# Substitutions in a minibinder against a bacterial LysR-type helix-turn-helix domain

The starting design was a helical minibinder of 89 residues, modelled with its first and third helices against a bacterial HTH LysR-type domain-containing protein.

Target sequence: MEFRQLGYFVAVAEERHFGRAARRLYVTGPSLSQQIQALERDLHVTLFERSPRSVVLTPAGEVLLQHAHVLLARAERARDEVRSVGPL

Starting design: SNEAKKILREILRAAQELLRAGRASKVKKGEKKKISKKAKRRIFRLARKAKKNEELKDVLVWAVKKAVKEGDYDGDAFMRRLRRILGRQ

Predicted structure:
Amino acid sequence: MEFRQLGYFVAVAEERHFGRAARRLYVTGPSLSQQIQALERDLHVTLFERSPRSVVLTPAGEVLLQHAHVLLARAERARDEVRSVGPL
Amino acid sequence: SNEAKKILREILRAAQELLRAGRASKVKKGEKKKISKKAKRRIFRLARKAKKNEELKDVLVWAVKKAVKEGDYDGDAFMRRLRRILGRQ
């Protein structure tokens, strides 16, 4: 499970639409879909239920979303703290 | 706690509304959007509510930074002020 995959997952969950999420992330729709599928394989779960008209989180997807917000936020804090030390 | 969960939902909603407003705004190529006074006040109020909870601070900074970047806002000064309110260097 990679932080980039979590970021893609959050974008899809927020947009509720793969196409809009892909445009927001500056990636192709197929590339985004492949990364979500890779994440689902890694976790051995389905995160989204897709139909022709909807993208909805599964129960596992809801659990991941709660964790993803916290993990991505903590990673950003770590990045900020490292940068605040300075180049040397 | 129920209060922390409520604040978390408010943070995520505020950041998403900021992002949507930025994406709906039309400016010339190369120009950055300005964050409205209303959005700034809302986010600073949330910062004060989150001030004693490190996890809420983390999510607020992350969610707002993401919305500023993806909404294509001129947000450097705003983000510095937000971090200062939160006691973040």

The binder's third helix lay along a target helix running from H69 to D80. At the center, binder W62 rested on target H69, L72, A73 and E76, while charged side chains around it formed salt bridges. The binder's first helix reached target H69 and the region from E14 to R24.

All structures, and all gains, losses and neutral results described here, were computed rather than measured. Each mutant was compared with the parent sequence, meaning the best design up to that point.

## D to N at position 58 and R to Y at position 88

Binder D58 lay against target A73 and R77 and formed a salt bridge with the latter. Binder R88, in a loop, also touched R77 despite their like charges. Replacing both was predicted to be damaging. No reliable bound structure emerged, so the loss could not be traced to a particular contact or substitution.

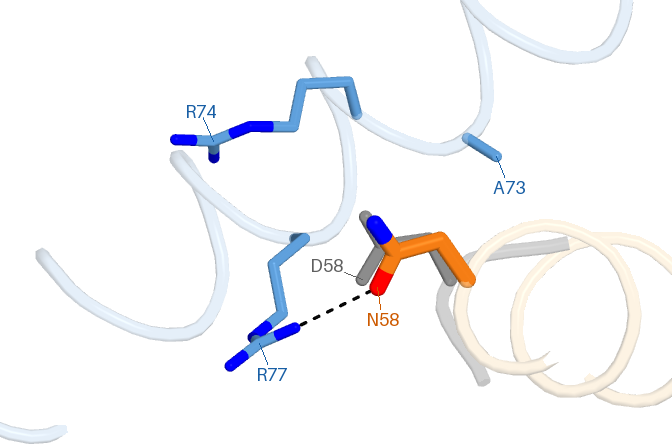
D to N at position 58 is shown near target A73, R74 and R77, with the old side chain gray, the new one orange and target residues blue. Here and below, any dashes link polar atoms that lie close in one sampled model; the description keeps to bonds found in a majority of the models.

## D to N at position 58

This mutant changed only the aspartate paired with target R77, substituting an amide of similar size. Predicted binding was essentially unchanged. N58 gave up the salt bridge but still lay against target A73 and R77, suggesting that the charge was dispensable. By inference, the previous loss involved the tyrosine at 88, alone or in combination. The parent sequence was retained.

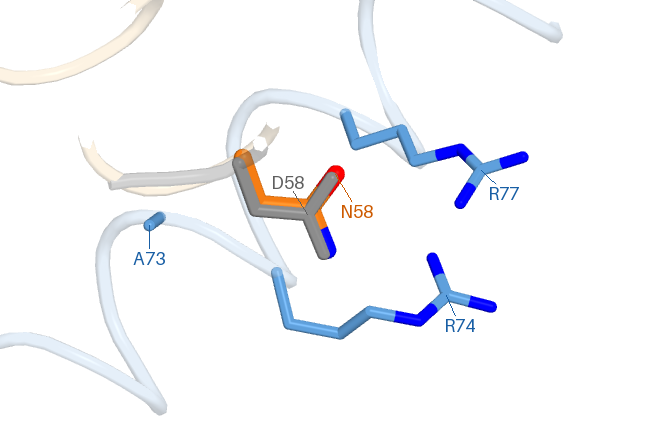
D to N at position 58 is shown with target A73, R74 and R77.

## E to D at position 54 and V to T at position 59

In the binder's third helix, E54 formed a salt bridge with target R77, and V59 sat against target A73. Predicted binding was reduced when both were replaced, and the mutant could not be placed with confidence. Aspartate has a shorter reach than glutamate, and threonine puts a hydroxyl where valine has a methyl group. Either might have contributed.

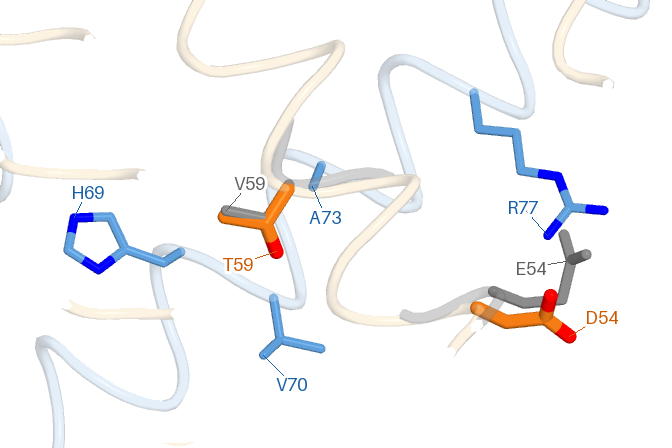
V to T at position 59 and E to D at position 54 are shown with target H69, V70, A73 and R77.

## K to R at positions 65 and 66

Binder K65 leaned on target E76 and formed salt bridges with E76 and D80, close to the positive R79. Binder K66 paired with target E14, near R24. With arginine at both positions, predicted binding was much stronger, and this mutant became the parent sequence.

The arginines kept the same acidic partners. Position 65 was no longer close to target R79, and a like-charge approach between binder R23 and target R24 disappeared, as did the bridge from binder R83 to target D80. Arginine's longer reach and broad guanidinium group may have suited the carboxylates better, although this mutant could not divide the credit between the positions.

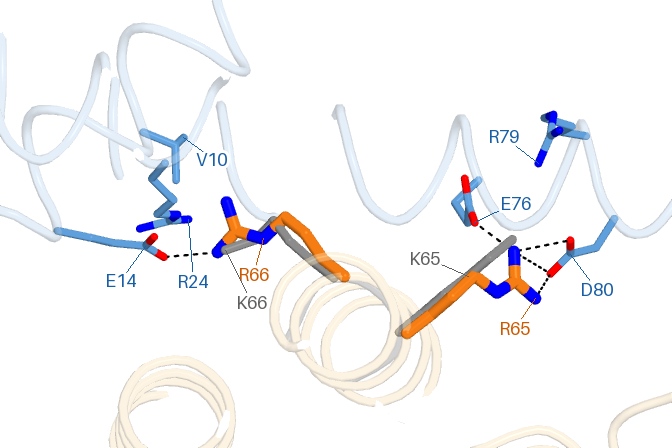
K to R at positions 65 and 66 is shown with target V10, E14, R24, E76, R79 and D80.

## R to K at position 66

Binder R66, the partner of target E14, was returned to lysine while R65 stayed. This reversal was predicted to be very harmful. K66 still bridged to E14, but binder R23 again approached the like charge of target R24. Positive charge alone was evidently insufficient at 66, perhaps because arginine offered better hydrogen-bonding geometry. R66 was kept.

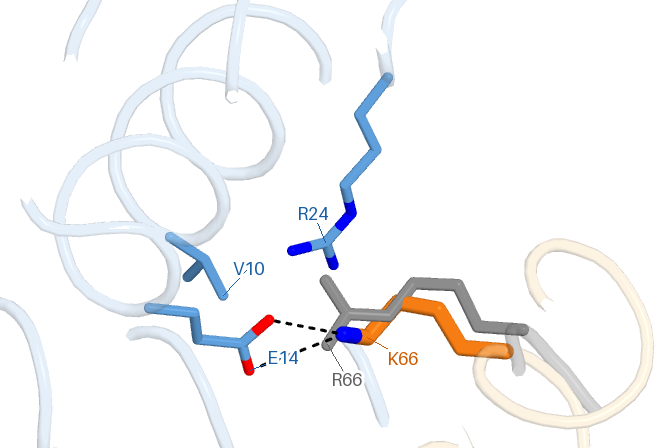
R to K at position 66 is shown with target V10, E14 and R24.

## L to S at position 19, R to D at position 23 and E to K at position 54

Binder L19 and R23 both rested against target R24, and binder E54 paired with target R77. Together, the substitutions greatly reduced predicted binding and left no dependable model of the complex. Serine removed most of a nonpolar side chain, aspartate shortened and reversed a charged one, and lysine introduced a positive charge near R77. Their separate effects remained unknown.

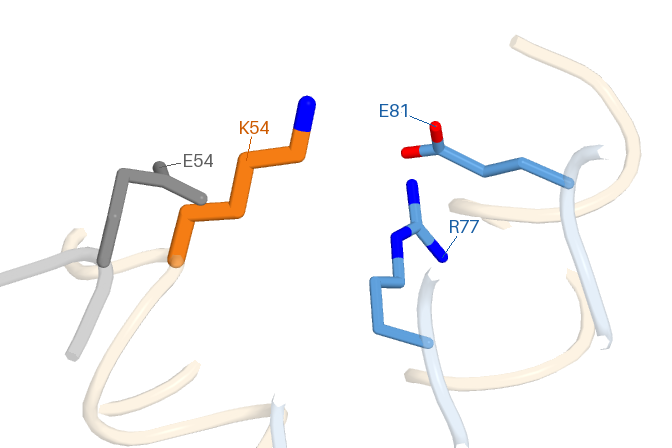
E to K at position 54 is shown with target R77 and E81.

## L to M at position 8, D to N at position 58 and D to N at position 72

Binder L8, in the first helix, and D72, in a loop, made no consistent contact with the target. Binder D58 still touched target A73 and paired with R77. The combination was predicted to be advantageous, and all three substitutions entered the parent sequence.

M8 and N72 likewise made no lasting target contact. N58 lay against A73 and R77, while the bridges from binder positions 54 and 58 to R77 were both lost. These contacts did not explain the gain. The substitution at 58 had been neutral in an earlier background, so an indirect effect of the others was possible but unproven.

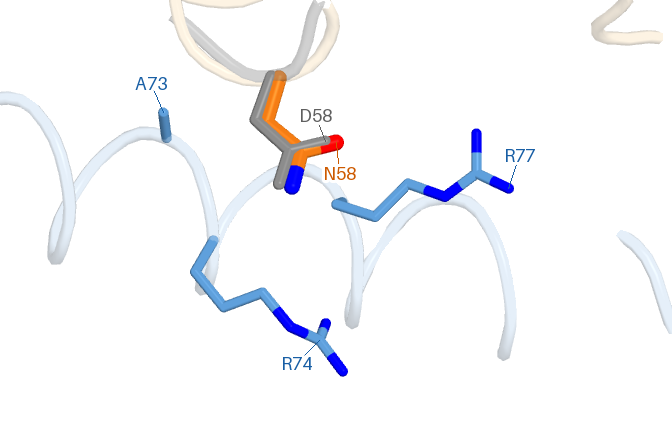
D to N at position 58 is shown beside target A73, R74 and R77.

## N to D at position 58, W to Y at position 62 and F to L at position 78

Binder N58 touched target A73 and R77, W62 spanned target H69, L72, A73 and E76, and F78 in the binder's fourth helix had no stable target contact. Predicted binding was weaker for this mutant.

The bridges from binder positions 54 and 58 to target R77 returned, and binder V59 gained contact with target V70. However, Y62 no longer reached H69, and binder L19 and R23 lost their packing against target R24. The smaller ring may have filled the central site less well, although L78, still not contacting the target, could have affected the binder's fold.

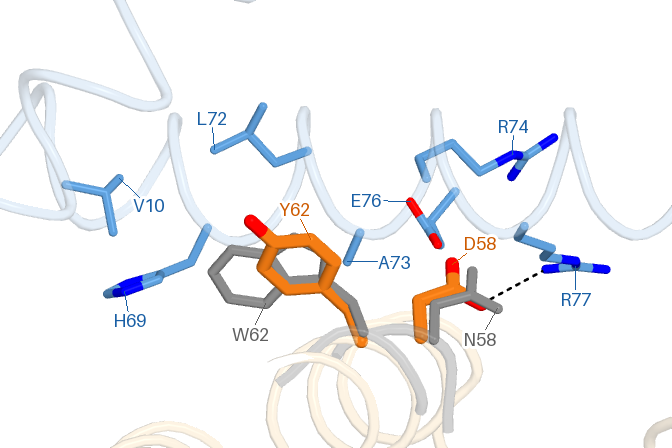
W to Y at position 62 and N to D at position 58 are shown with target H69, L72, A73, E76 and R77.

## L to Y at position 12

Binder L12, in the first helix, rested on target H69. Tyrosine in its place was predicted to be severely damaging. Y12 kept the contact with H69 and added one with target E14, so touching more of the target did not ensure a better design. The rigid, bulkier ring may have fitted this space poorly.

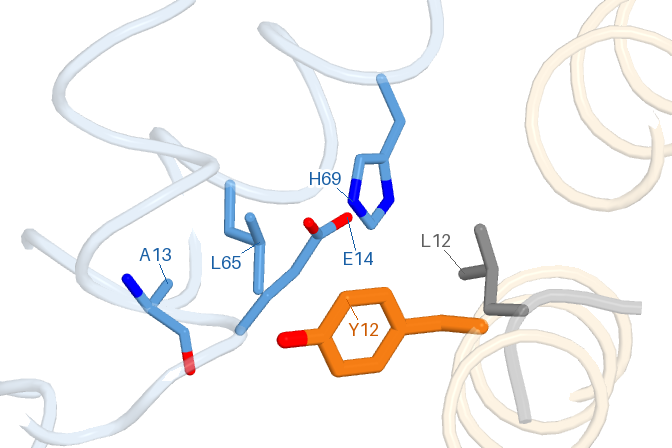
L to Y at position 12 is shown with target A13, E14, L65 and H69.

## L to F at position 12 and E to D at position 55

These substitutions replaced the binder leucine against target H69 and the glutamate against target V70. Predicted binding was sharply reduced. F12 and D55 kept those partners, but binder Q16 and R20 lost their hydrogen bonds to the backbone of target E14, and binder L19 left target R24. An aromatic ring at 12 may have disturbed the seating of the first helix, though the shortened side chain at 55 could also have mattered.

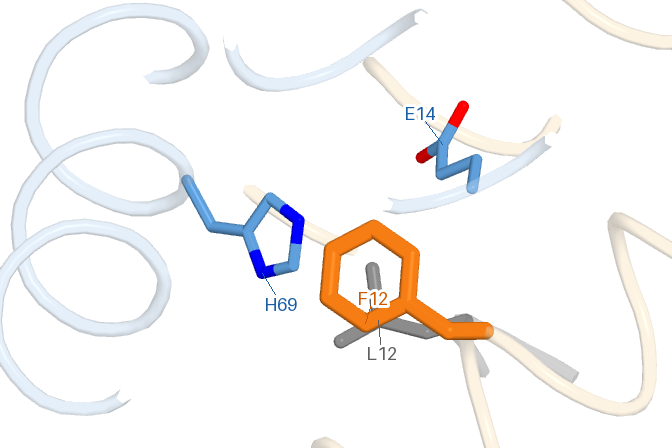
L to F at position 12 is shown with target E14 and H69.

## Q to A at position 16, N to E at position 58 and W to H at position 62

Binder Q16 hydrogen-bonded to the backbone of target E14, N58 lay on target A73 and R77, and W62 covered the central patch. The mutant's predicted binding was far weaker.

A16 made no persistent contact, E58 turned to a salt bridge with target R74, and H62 hydrogen-bonded to target E76 but missed H69. Binder M8 and L12 picked up target Q66 and L65, respectively, while binder V59 moved from target A73 to H69. The interface appeared to have shifted, and the new polar interactions apparently did not compensate.

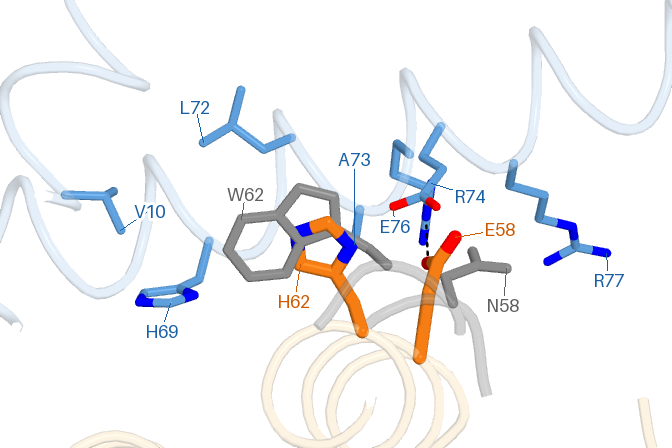
W to H at position 62 and N to E at position 58 are shown with target H69, L72, A73, R74, E76 and R77.

## Q to H at position 16, E to F at position 55 and V to W at position 59

Binder Q16 bonded to the target E14 backbone, while E55 and V59 lay against target V70 and A73, respectively. Introducing rings at all three was predicted to be highly damaging, and no trustworthy binding arrangement was found. Large side chains at 55 and 59 might have held the facing helices apart, but no substitution was tested alone.

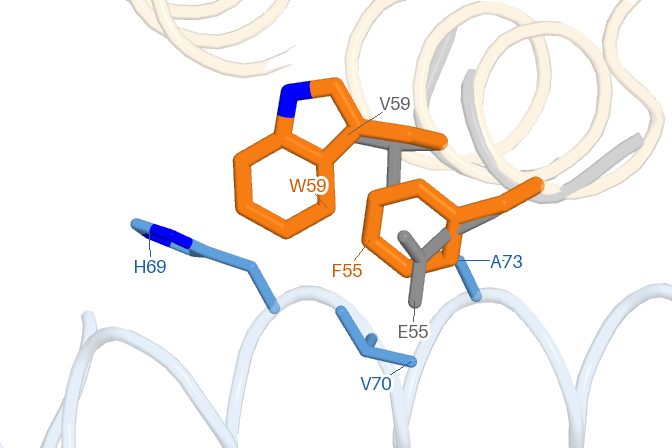
V to W at position 59 and E to F at position 55 are shown with target H69, V70 and A73, with the mutant laid onto the parent sequence's pose.

## W to L at position 62

Here the binder tryptophan spanning target H69, L72, A73 and E76 was the only residue replaced. Predicted binding fell steeply. Like tyrosine and histidine, leucine kept the other partners but lost H69. Binder V59 gained target V70, while the first helix lost its hydrogen bonds to target E14 and the packing of L19 on target R24. The broad indole ring therefore seemed to help seat both helices, which a smaller hydrophobic group could not do.

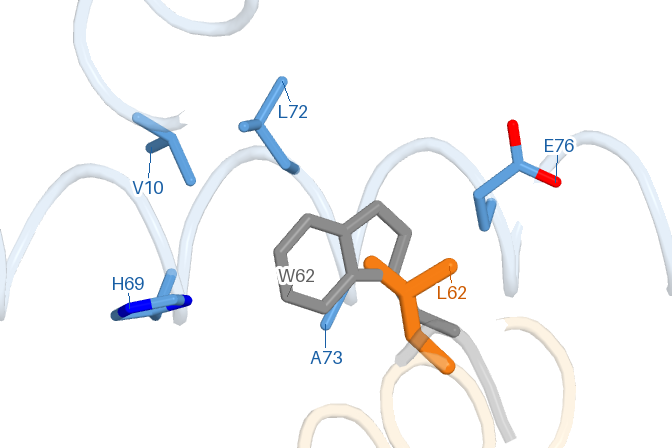
W to L at position 62 is shown with target V10, H69, L72, A73 and E76.

## Q to M at position 16

Binder Q16 used its amide to hydrogen-bond to the backbone of target E14. Methionine at this position improved predicted binding and was carried into the parent sequence. M16 packed against E14 instead of bonding to it. A flexible, nonpolar chain of similar length may have covered that surface at a lower cost in shedding water, while binder R20 still supplied a hydrogen bond to the same residue's backbone.

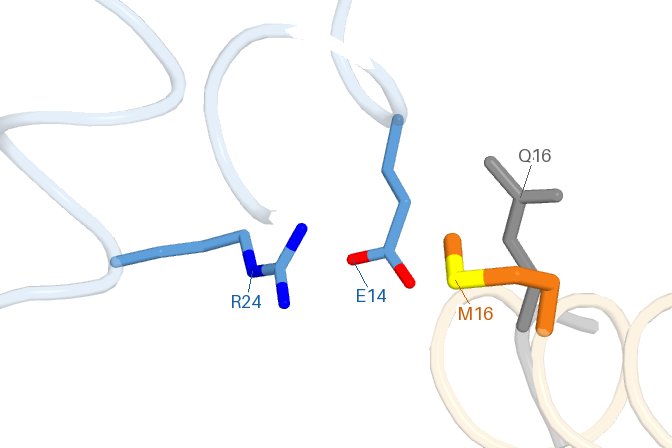
Q to M at position 16 is shown with target E14 and R24.

## V to Y at position 61, W to A at position 62 and R to K at position 65

Binder V61 had no regular target contact, W62 now rested on target H69, L72 and A73, and R65 bridged to target E76 and D80. This combination was predicted to be very harmful.

Y61 only grazed D80, A62 touched just A73, and K65 kept only the bridge to E76. New contacts from binder V59 to target H69 and V70, and from binder R23 to target E15, did not make up the difference. Removing the indole was a likely cause, given the leucine result, though the other substitutions may have contributed.

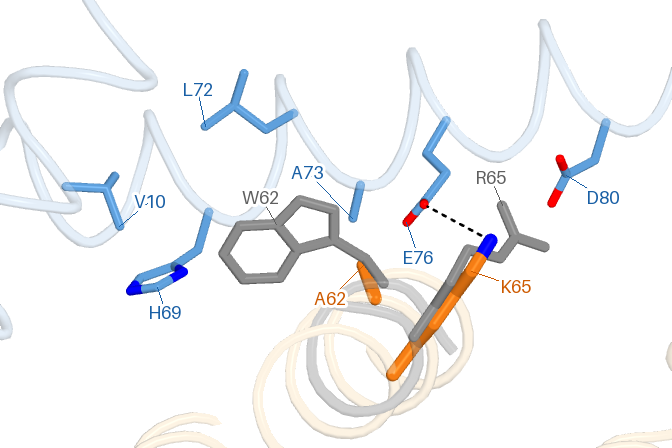
W to A at position 62 and R to K at position 65 are shown with target H69, L72, A73, E76 and D80.

## L to Y at position 12 alongside M16

Binder L12, still against target H69, was again replaced with tyrosine, now in the parent sequence containing M16. Once more, predicted binding was much weaker. Y12 touched target E14 and H69, and binder R23 came close to the like charge of target R24. The repeated result supported a poor fit for the ring with either glutamine or methionine at 16.

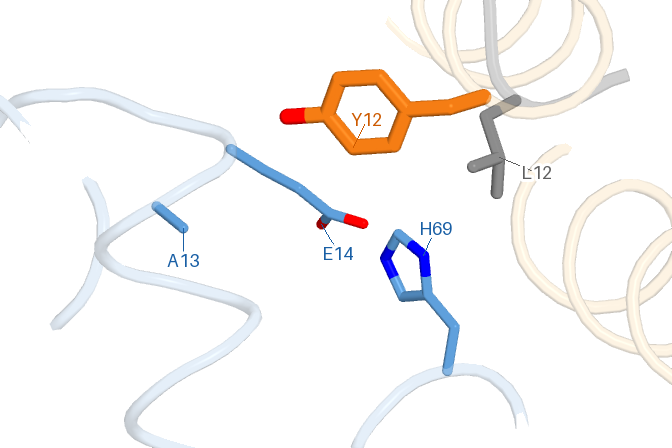
L to Y at position 12 is shown with target A13, E14 and H69.

## The final design

The best design was the mutant that introduced M16. It carried L to M at position 8, Q to M at position 16, D to N at positions 58 and 72, and K to R at positions 65 and 66. Its interface was modelled with confidence, and its predicted binding was much stronger than that of the starting design.

Final design: SNEAKKIMREILRAAMELLRAGRASKVKKGEKKKISKKAKRRIFRLARKAKKNEELKNVLVWAVRRAVKEGNYDGDAFMRRLRRILGRQ

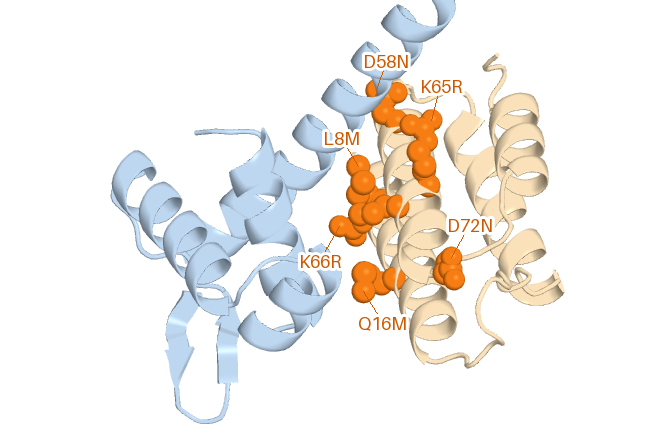
The final complex is shown with the target pale blue, the binder pale orange and side chains differing from the start as orange spheres.

## What the predictions favored against this target

The predictions favored a nonpolar center, with binder W62 across target H69, L72 and A73, leucine at 12 against H69, and methionine at 16 against target E14. Beside this center, they favored arginine at 66 for target E14. Arginine at 65 served target E76 and D80, although its own contribution was not isolated. Position 58 accepted a neutral amide, and the best design had no salt bridge to target R77.

Binder L19 and R23 against target R24, E55 against V70, V59 against A73 and R88 against R77 were changed only in unfavorable combinations, so the case for keeping each was less direct. The clearest things to avoid were a smaller side chain at 62, an aromatic ring at 12 and lysine at 66. Throughout, the predictions seemed to reward side chains that fitted their sites more than the simple addition of salt bridges.